# Substitutions in a nanobody designed against a lipoprotein

Target lipoprotein: MRPVFAILAVLVLAACSPSEEAVQPEAPADEPAPVLGGVDLGQPVRALGTEPFWNVELTGAEMVYTAAGAPEQRAPKPNPVAQGTTATFESETTDGTALRVTLIATECSDGMSDRTWPLTAMVKIGDQDLTGCAASTAAVMSTGESGPVVE

Starting nanobody, numbered sequentially along the chain: QVQLQESGGGLVQPGGSLRLSCSASGSISSMDGVGWYRQALGKQRELVANILKNGKLNYIDSVKGRFTISRDNAKNMVYLQMNSLKPEDTAVYFCNAAARNFDTVTGLDAYWGQGTQVTVSS

In silico complex, binder last:
Amino acid sequence: MRPVFAILAVLVLAACSPSEEAVQPEAPADEPAPVLGGVDLGQPVRALGTEPFWNVELTGAEMVYTAAGAPEQRAPKPNPVAQGTTATFESETTDGTALRVTLIATECSDGMSDRTWPLTAMVKIGDQDLTGCAASTAAVMSTGESGPVVE
Amino acid sequence: QVQLQESGGGLVQPGGSLRLSCSASGSISSMDGVGWYRQALGKQRELVANILKNGKLNYIDSVKGRFTISRDNAKNMVYLQMNSLKPEDTAVYFCNAAARNFDTVTGLDAYWGQGTQVTVSS
């Protein structure tokens, strides 16, 4: 018998297609929350703005939106999707309104003081688009004591 | 505590002008922002314009070039000059003063007047 059938067995190895192109890197196990602009996103983070005056607290399992002249709204806090210098929290309030918080590692001025903030915040709530600043909640709460730089 | 009272609302024809005034019962110069909101029938209250503590002025797009916000800290007054009024400007207008309160969950103390009606008849 000729080894011609051994060549056909090699074709079976070729059927072991490069499924490695389909092999995505296994999604990493739950990683520690990313650090963005020196801010640990695993700790409470506060975003705020002035047009109108609004606030989003990202803490524990929850995002809490408040604004002058509007009712408070609450949403589950997802794990953020981080890419380069951004992190995005996308969710829905308990009454069905879309709430997306995007944090950007870009220095931000709050428009009320000489303070600079480590993050820019962009918030979409329903059809409303908001822009402001963000930092750790601890840094926000110590702002009057820390001088002009917020960490 | 700050108490606010608006005046200067009324009925006006399209293209007309009104000047709203807000009298404060306390220093507004220490507030992080002062401004005007409006609420049309069946709508949420919305910002119209504000002045931040550092002097920055903000306007919503629909009023830019037509409305001018100003303040007089010595008189504890905030003003909104409204020109080229349109029927869609019809609303109750509220004076607002706001201060950050970083010790609270909301992070904000807001003070409101009772409102003044502006009606632009078509």

All structures here are computed, and every binding outcome is a prediction drawn from them rather than a measurement.

## Mutant 1: threonine 106 to aspartate

In the starting design, our first template, binder Thr106 in CDR3 rests against target Thr66 and forms a backbone hydrogen bond with it. Predicted affinity for the mutant is flat, so the template stays.

Asp106 only grazes target Asn55 and Thr66, while binder Lys56 gains a salt bridge to target Glu51. Either the changes offset each other or the Thr66 contact contributes little.

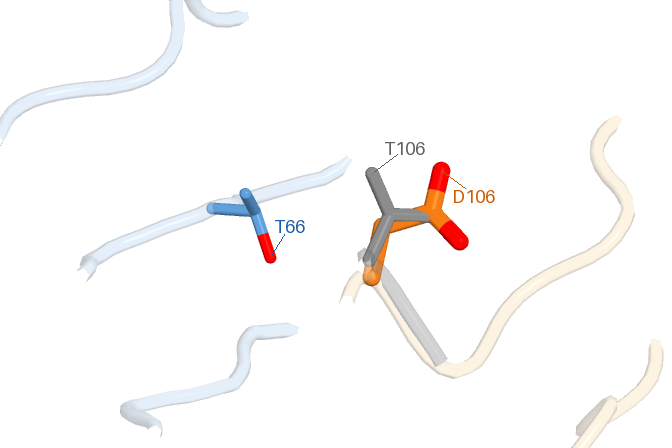
Threonine 106 to aspartate beside target Thr66, with the old side chain gray, the new one orange and target residues blue. Dashes in these pictures mark polar contacts in a single prediction; the text counts only contacts that most of the models share.

## Mutant 2: phenylalanine 102 to serine

Binder Phe102, in CDR3, lies against target Val140 and makes a backbone hydrogen bond to Arg46. The substitution is predicted to impair binding and is dropped.

Ser102 touches target Met141 but keeps neither original contact. A small polar side chain probably cannot replace the ring's nonpolar surface against this helical part of the target.

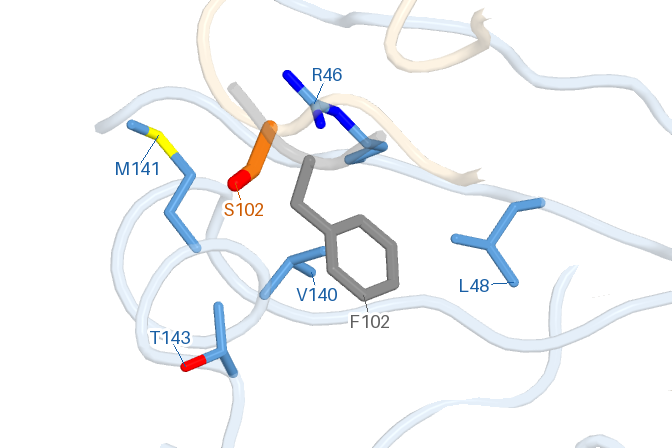
Phenylalanine 102 to serine, with target Arg46, Leu48, Val140 and Met141.

## Mutant 3: threonine 106 to serine

This substitution removes a methyl group from binder Thr106, the partner of target Thr66. For this binder, it is predicted to be binding-neutral, and the template is unchanged.

Ser106 retains both the packing and the backbone hydrogen bond, so the methyl appears dispensable.

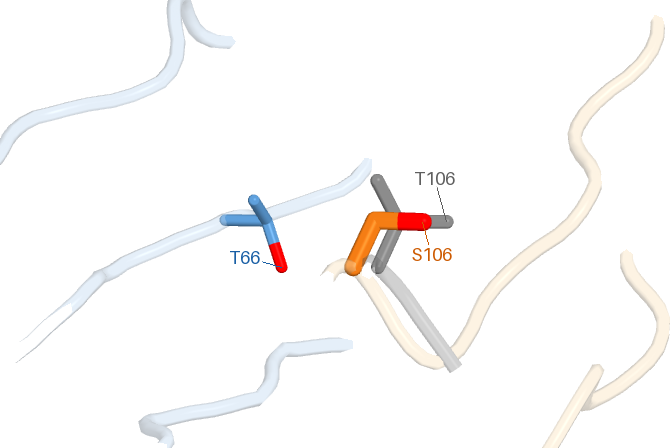
Threonine 106 to serine, next to target Thr66.

## Mutant 4: valine 105 to glycine

Binder Val105, in CDR3, only brushes target Asn55. In predicted binding, the mutant underperforms the template and is set aside.

Gly105 sits loosely by target Arg46, and binder Phe102 loses its backbone hydrogen bond to that residue. Branched valine restricts the backbone far more than glycine does, so it may help shape the loop despite touching little.

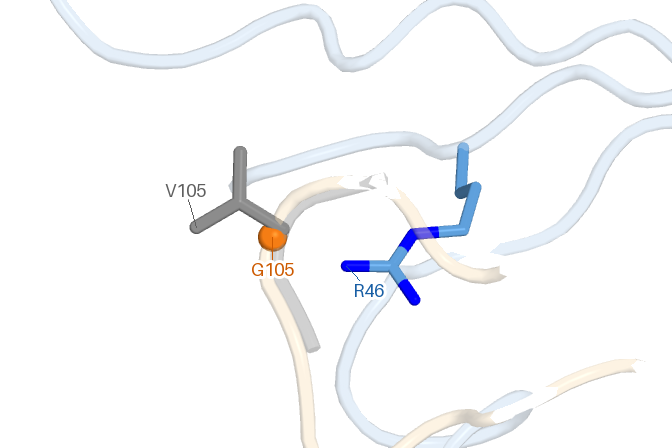
Valine 105 to glycine, near target Arg46.

## Mutant 5: valine 105 to asparagine and threonine 106 to tyrosine

Binder Val105 skims target Asn55, and Thr106 holds Thr66. With both replaced, the complex is expected to form less readily, so neither substitution is kept.

Asn105 makes a backbone hydrogen bond to target Arg46, while binder Phe102 loses its own. Tyr106 lies against target Val64 and Thr66 and hydrogen-bonds to Asn55 and Arg74. These additions may come at the cost of the loop's original fit, though the loss cannot be assigned to either substitution.

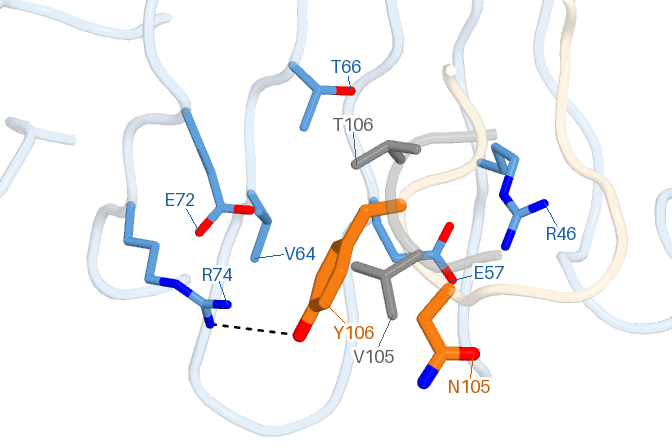
Valine 105 to asparagine and threonine 106 to tyrosine, with target Arg46, Val64, Thr66 and Arg74.

## Mutant 6: leucine 52 to arginine

Binder Leu52, in CDR2, nestles against target Thr50 and Phe53. Checked in silico, the mutant looks like a downgrade and is discarded.

Arg52 reaches target Met112 and forms a salt bridge with Glu51, but leaves both of leucine's partners. Binder Asn50 also loses its hydrogen bond to the target Thr50 backbone, and binder Leu47 and Arg100 lose some packing. An exposed charge pair seems a poor trade for a snug nonpolar fit.

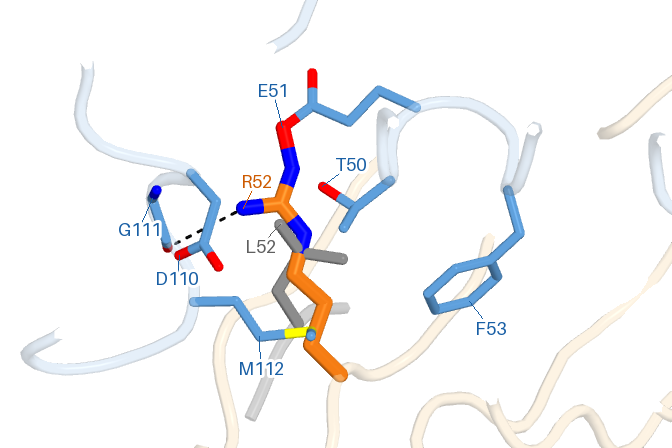
Leucine 52 to arginine, with target Thr50, Glu51, Phe53 and Met112.

## Mutant 7: glycine 33 to methionine

Binder Gly33, in CDR1, makes only glancing contact with target Phe53. Predicted affinity falls sharply, and the template stays.

The mutant yields no reliable bound structure, so its contacts cannot be read. Glycine may leave room for the target's ring, or permit a backbone shape that methionine disfavors.

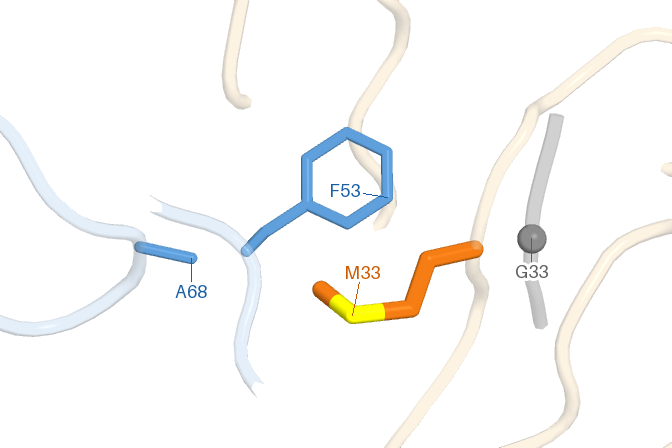
Glycine 33 to methionine, with target Phe53 and Ala68.

## Mutant 8: asparagine 50 to tyrosine and phenylalanine 102 to asparagine

Binder Asn50, in CDR2, hydrogen-bonds to the backbone of target Thr50, while Phe102 engages Arg46 and Val140. The pair is predicted to impair binding severely and is dropped.

The binder cannot be placed on the target with confidence. Tyrosine could crowd CDR2, and asparagine removes the ring that mutant 2 suggests is useful, but their effects are not separated.

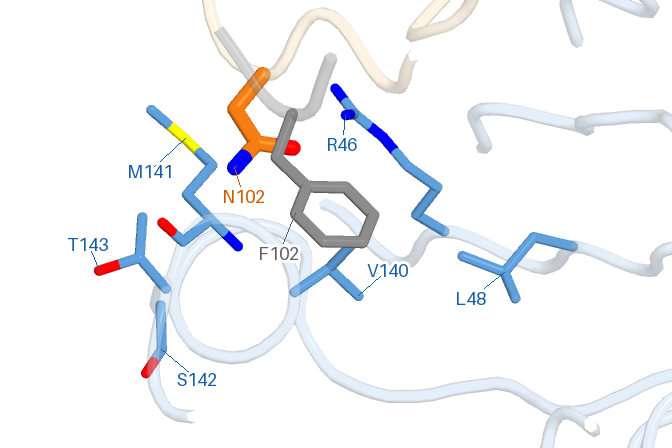
Phenylalanine 102 to asparagine, with target Arg46, Leu48 and Val140.

## Mutant 9: leucine 108 to tyrosine

Binder Leu108, in CDR3, sits against target Phe53 and Ala68. The substitution is expected neither to help nor to hinder binding, and leucine is retained.

Tyr108 keeps both partners, adds target Trp54 and Ala67, and hydrogen-bonds to the backbone of Ala67 and Ala68. The site accommodates a ring, but the new bonds may only repay the cost of taking polar groups out of water.

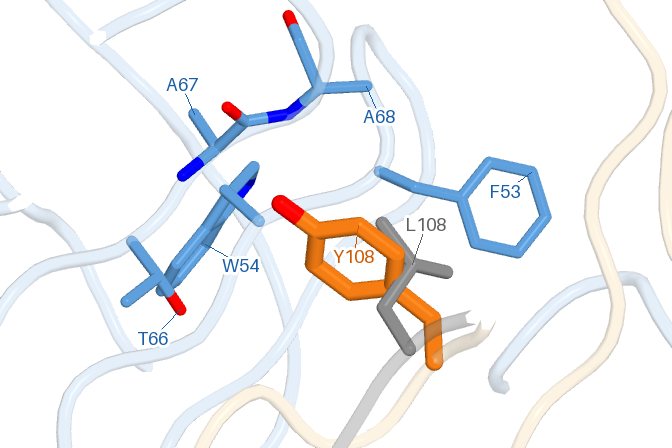
Leucine 108 to tyrosine, with target Phe53, Trp54, Ala67 and Ala68.

## Mutant 10: phenylalanine 102 to leucine and valine 105 to glycine

Binder Phe102 contacts target Arg46 and Val140, and Val105 lightly touches Asn55. Against the template, this pair falls short in predicted binding and is not kept.

Leu102 merely brushes target Arg115, Val140, Met141 and Glu145, Gly105 grazes Arg46, and binder Thr106 stops packing against target Thr66. The loop seems less well seated. Glycine is already unfavorable alone, so leucine's share is unclear.

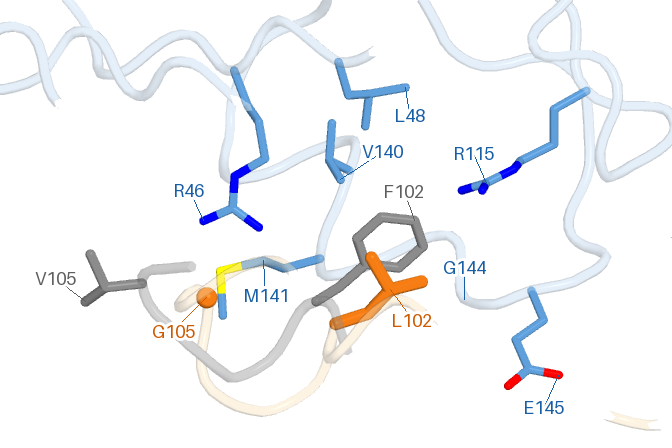
Phenylalanine 102 to leucine and valine 105 to glycine, with target Arg46, Arg115, Val140 and Met141.

## Mutant 11: asparagine 58 to leucine

Binder Asn58, in CDR2, leans on target Glu51. With leucine here, the complex is predicted to form more readily, and this mutant becomes the template.

Leu58 touches the same glutamate, so the visible changes lie elsewhere. Salt bridges join binder Lys56 to target Glu51 and binder Arg100 to target Asp110, and binder Phe102 reaches target Arg115. Meanwhile, binder Asn50 and Leu52 let go of target Thr50, and binder Leu47 leaves Glu51. The gain may reflect this resettling more than leucine's own contact.

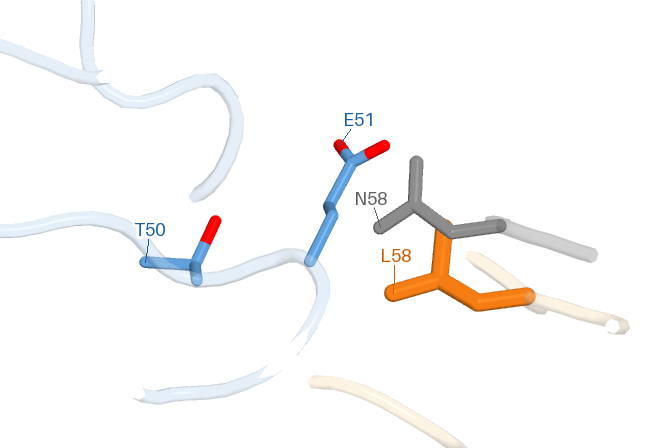
Asparagine 58 to leucine, with target Thr50 and Glu51.

## Mutant 12: lysine 53 to serine and phenylalanine 102 to tryptophan

Binder Lys53, in CDR2, skims target Met112, while Phe102 now contacts Arg46, Arg115 and Val140. Computationally, the pair looks like a major downgrade, so the template stands.

Ser53 still skims Met112. Trp102 adds target Leu48 and Trp117 but loses the Arg46 hydrogen bond. Binder Asp32 and Leu52 both come off target Phe53, and binder Arg100 trades its salt bridge for target Leu48 and Gly49. The larger ring may disturb the fit, though serine could also contribute.

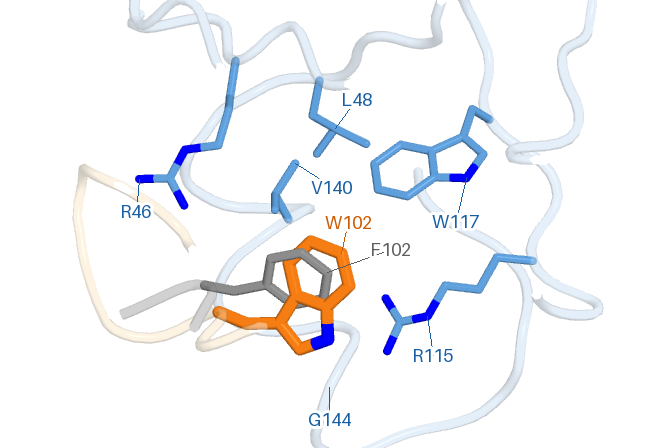
Phenylalanine 102 to tryptophan, with target Leu48, Arg115, Trp117 and Val140.

## Mutant 13: leucine 58 to tyrosine and leucine 108 to alanine

Binder Leu58 touches target Glu51, and Leu108 covers Phe53 and Ala68. Predicted affinity drops steeply, and both leucines stay.

Tyr58 still meets Glu51, but Ala108 has no stable partner and the binder shifts on the target. Binder Arg100 loses target Asp110 and Met112, and binder Phe102 moves onto target Phe53, giving up its Arg46 bond. Lost bulk at position 108 is a plausible cause, but is not tested alone.

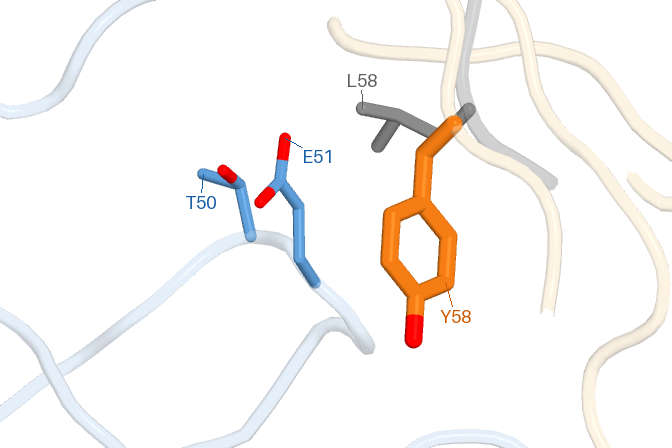
Leucine 58 to tyrosine, with target Thr50 and Glu51.

## Mutant 14: arginine 100 to phenylalanine

Binder Arg100, in CDR3, lies against target Phe53 and Met112 and pairs with Asp110, but also sits near the like charge of Arg115. The substitution is predicted to improve binding and gives the new template.

Phe100 contacts target Leu48, Phe53 and Met112. Binder Leu52 regains target Thr50, binder Phe102 reaches Leu48, and the backbone bond to target Arg46 passes to binder Asn101. Filling this nonpolar patch and removing the repulsion probably outweigh the lost salt bridge.

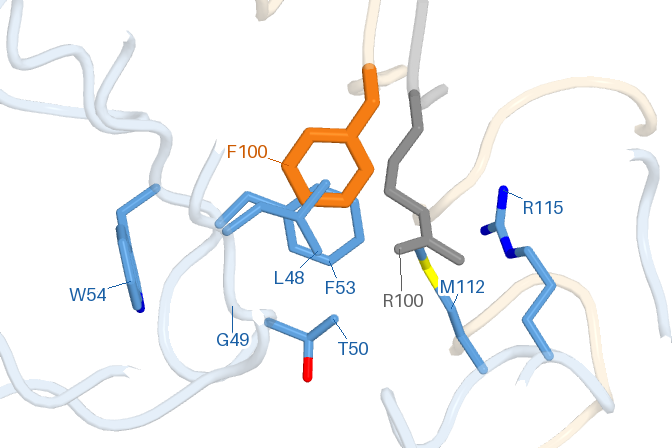
Arginine 100 to phenylalanine, with target Leu48, Phe53, Met112 and Arg115.

## Mutant 15: phenylalanine 100 to lysine

Binder Phe100 occupies the patch formed by target Leu48, Phe53 and Met112. Lysine is predicted to hinder binding greatly, so phenylalanine remains.

No dependable bound structure emerges. Lysine likely restores the repulsion with target Arg115 while lacking the flat surface that both phenylalanine and arginine can lay against the patch.

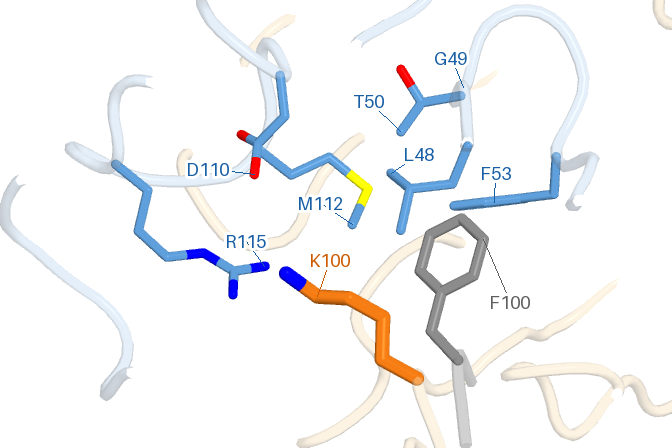
Phenylalanine 100 to lysine, with target Leu48, Phe53, Met112 and Arg115.

## Mutant 16: leucine 58 to asparagine and alanine 99 to valine

Binder Leu58 rests on target Glu51, while Ala99, in CDR3, has no consistent target contact. The mutant outperforms the template in predicted binding and replaces it, with Phe100 carried along.

The restored Asn58 touches Glu51, and Val99 stays off the target. Binder Asn50 recovers its bond to the target Thr50 backbone, and framework Tyr37 and Leu47 regain target Pro52 and Glu51, respectively, although binder Leu108 loses Ala68. Valine might brace CDR3, but neither substitution is isolated here. Since leucine was favored earlier, the preference at position 58 may depend on the rest of the binder.

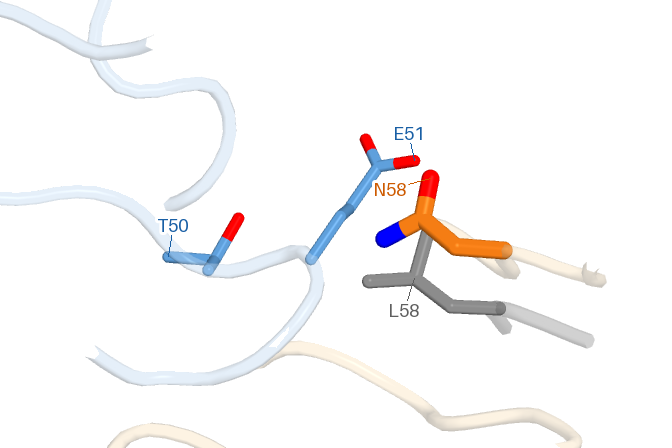
Leucine 58 to asparagine, with target Thr50 and Glu51.

## Mutant 17: aspartate 32 to glutamate

Binder Asp32, in CDR1, tucks against target Phe53 and Met112. With glutamate, the complex is expected to form far less readily, and the template is kept.

Glu32 has the same charge and the same partners, so the contacts do not explain the loss. Side-chain length may be tightly constrained here.

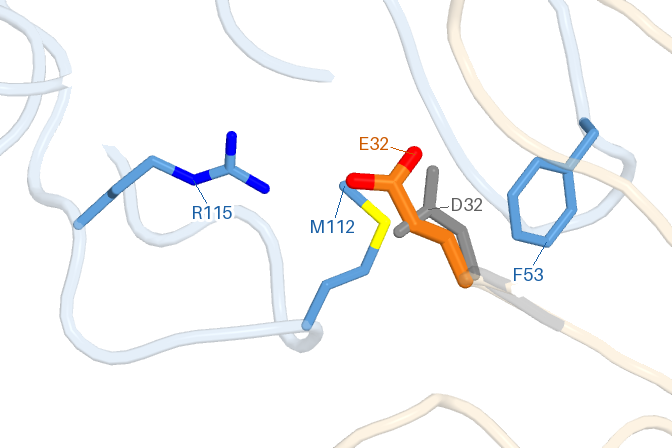
Aspartate 32 to glutamate, with target Phe53, Met112 and Arg115.

## Mutant 18: phenylalanine 100 to tyrosine and phenylalanine 102 to tyrosine

Binder Phe100 contacts target Leu48, Thr50, Phe53 and Met112, and Phe102 contacts Leu48, Val140 and Thr143. Modeled together, the two tyrosines look like a large downgrade and are dropped.

Tyr100 gains a hydrogen bond to the target Gly49 backbone but loses Thr50, and Tyr102 keeps only Val140. Binder Val105 also comes away from target Glu57 and Val64. One or both hydroxyls may push the loop out of its close fit.

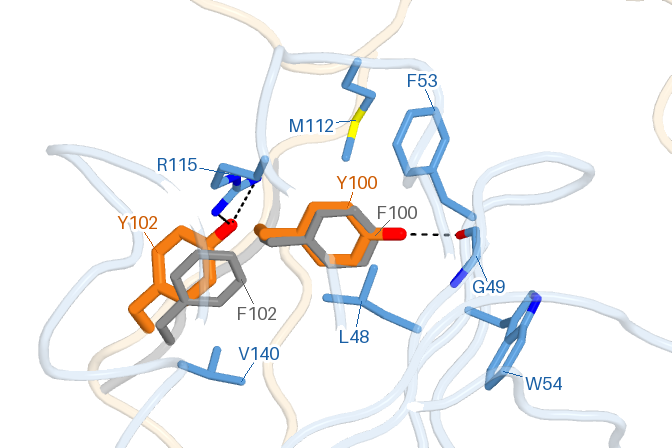
Phenylalanines 100 and 102 to tyrosine, with target Leu48, Gly49, Phe53, Met112 and Val140.

## The final template and what the target favors

Mutant 16 is the best design overall, with a confidently modeled interface and far better predicted binding than the start. Its net substitutions are alanine 99 to valine and arginine 100 to phenylalanine.

Final nanobody: QVQLQESGGGLVQPGGSLRLSCSASGSISSMDGVGWYRQALGKQRELVANILKNGKLNYIDSVKGRFTISRDNAKNMVYLQMNSLKPEDTAVYFCNAAVFNFDTVTGLDAYWGQGTQVTVSS

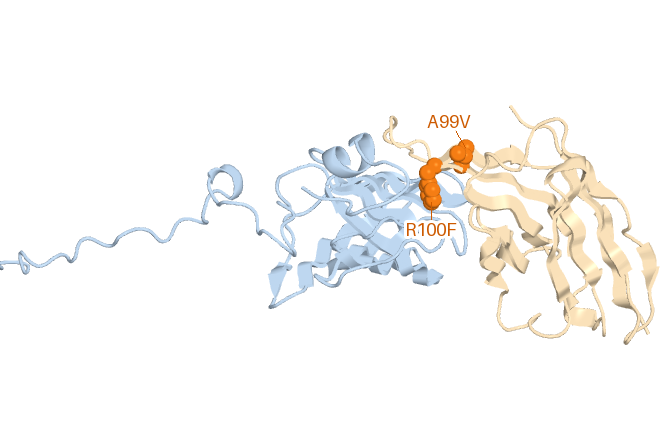
The final complex, with the target pale blue, the binder pale orange and side chains that differ from the start as orange spheres.

The predictions favor close, largely nonpolar packing around target Phe53, Leu48 and Met112. On the binder, that means phenylalanine at 100, leucine at 52 and a large side chain such as leucine or tyrosine at 108, with glycine at 33 and the short aspartate at 32. Phenylalanine at 102 extends the interface to target Val140, and valines at 99 and 105 may support the loop.

Around this center, binder Asn50 and Asn54 bond to the target backbone, Lys53 and Lys56 pair with target Glu145 and Glu51, and framework Tyr37, Leu47 and Trp112 add packing. Binder position 106 tolerates threonine, serine or aspartate.

The predictions disfavor positive charge at binder positions 52 and 100, bulk at 33, glutamate at 32, serine at 102, glycine at 105 and tyrosines at 100 and 102 together. They also warn against trading established packing for an extra hydrogen bond or salt bridge.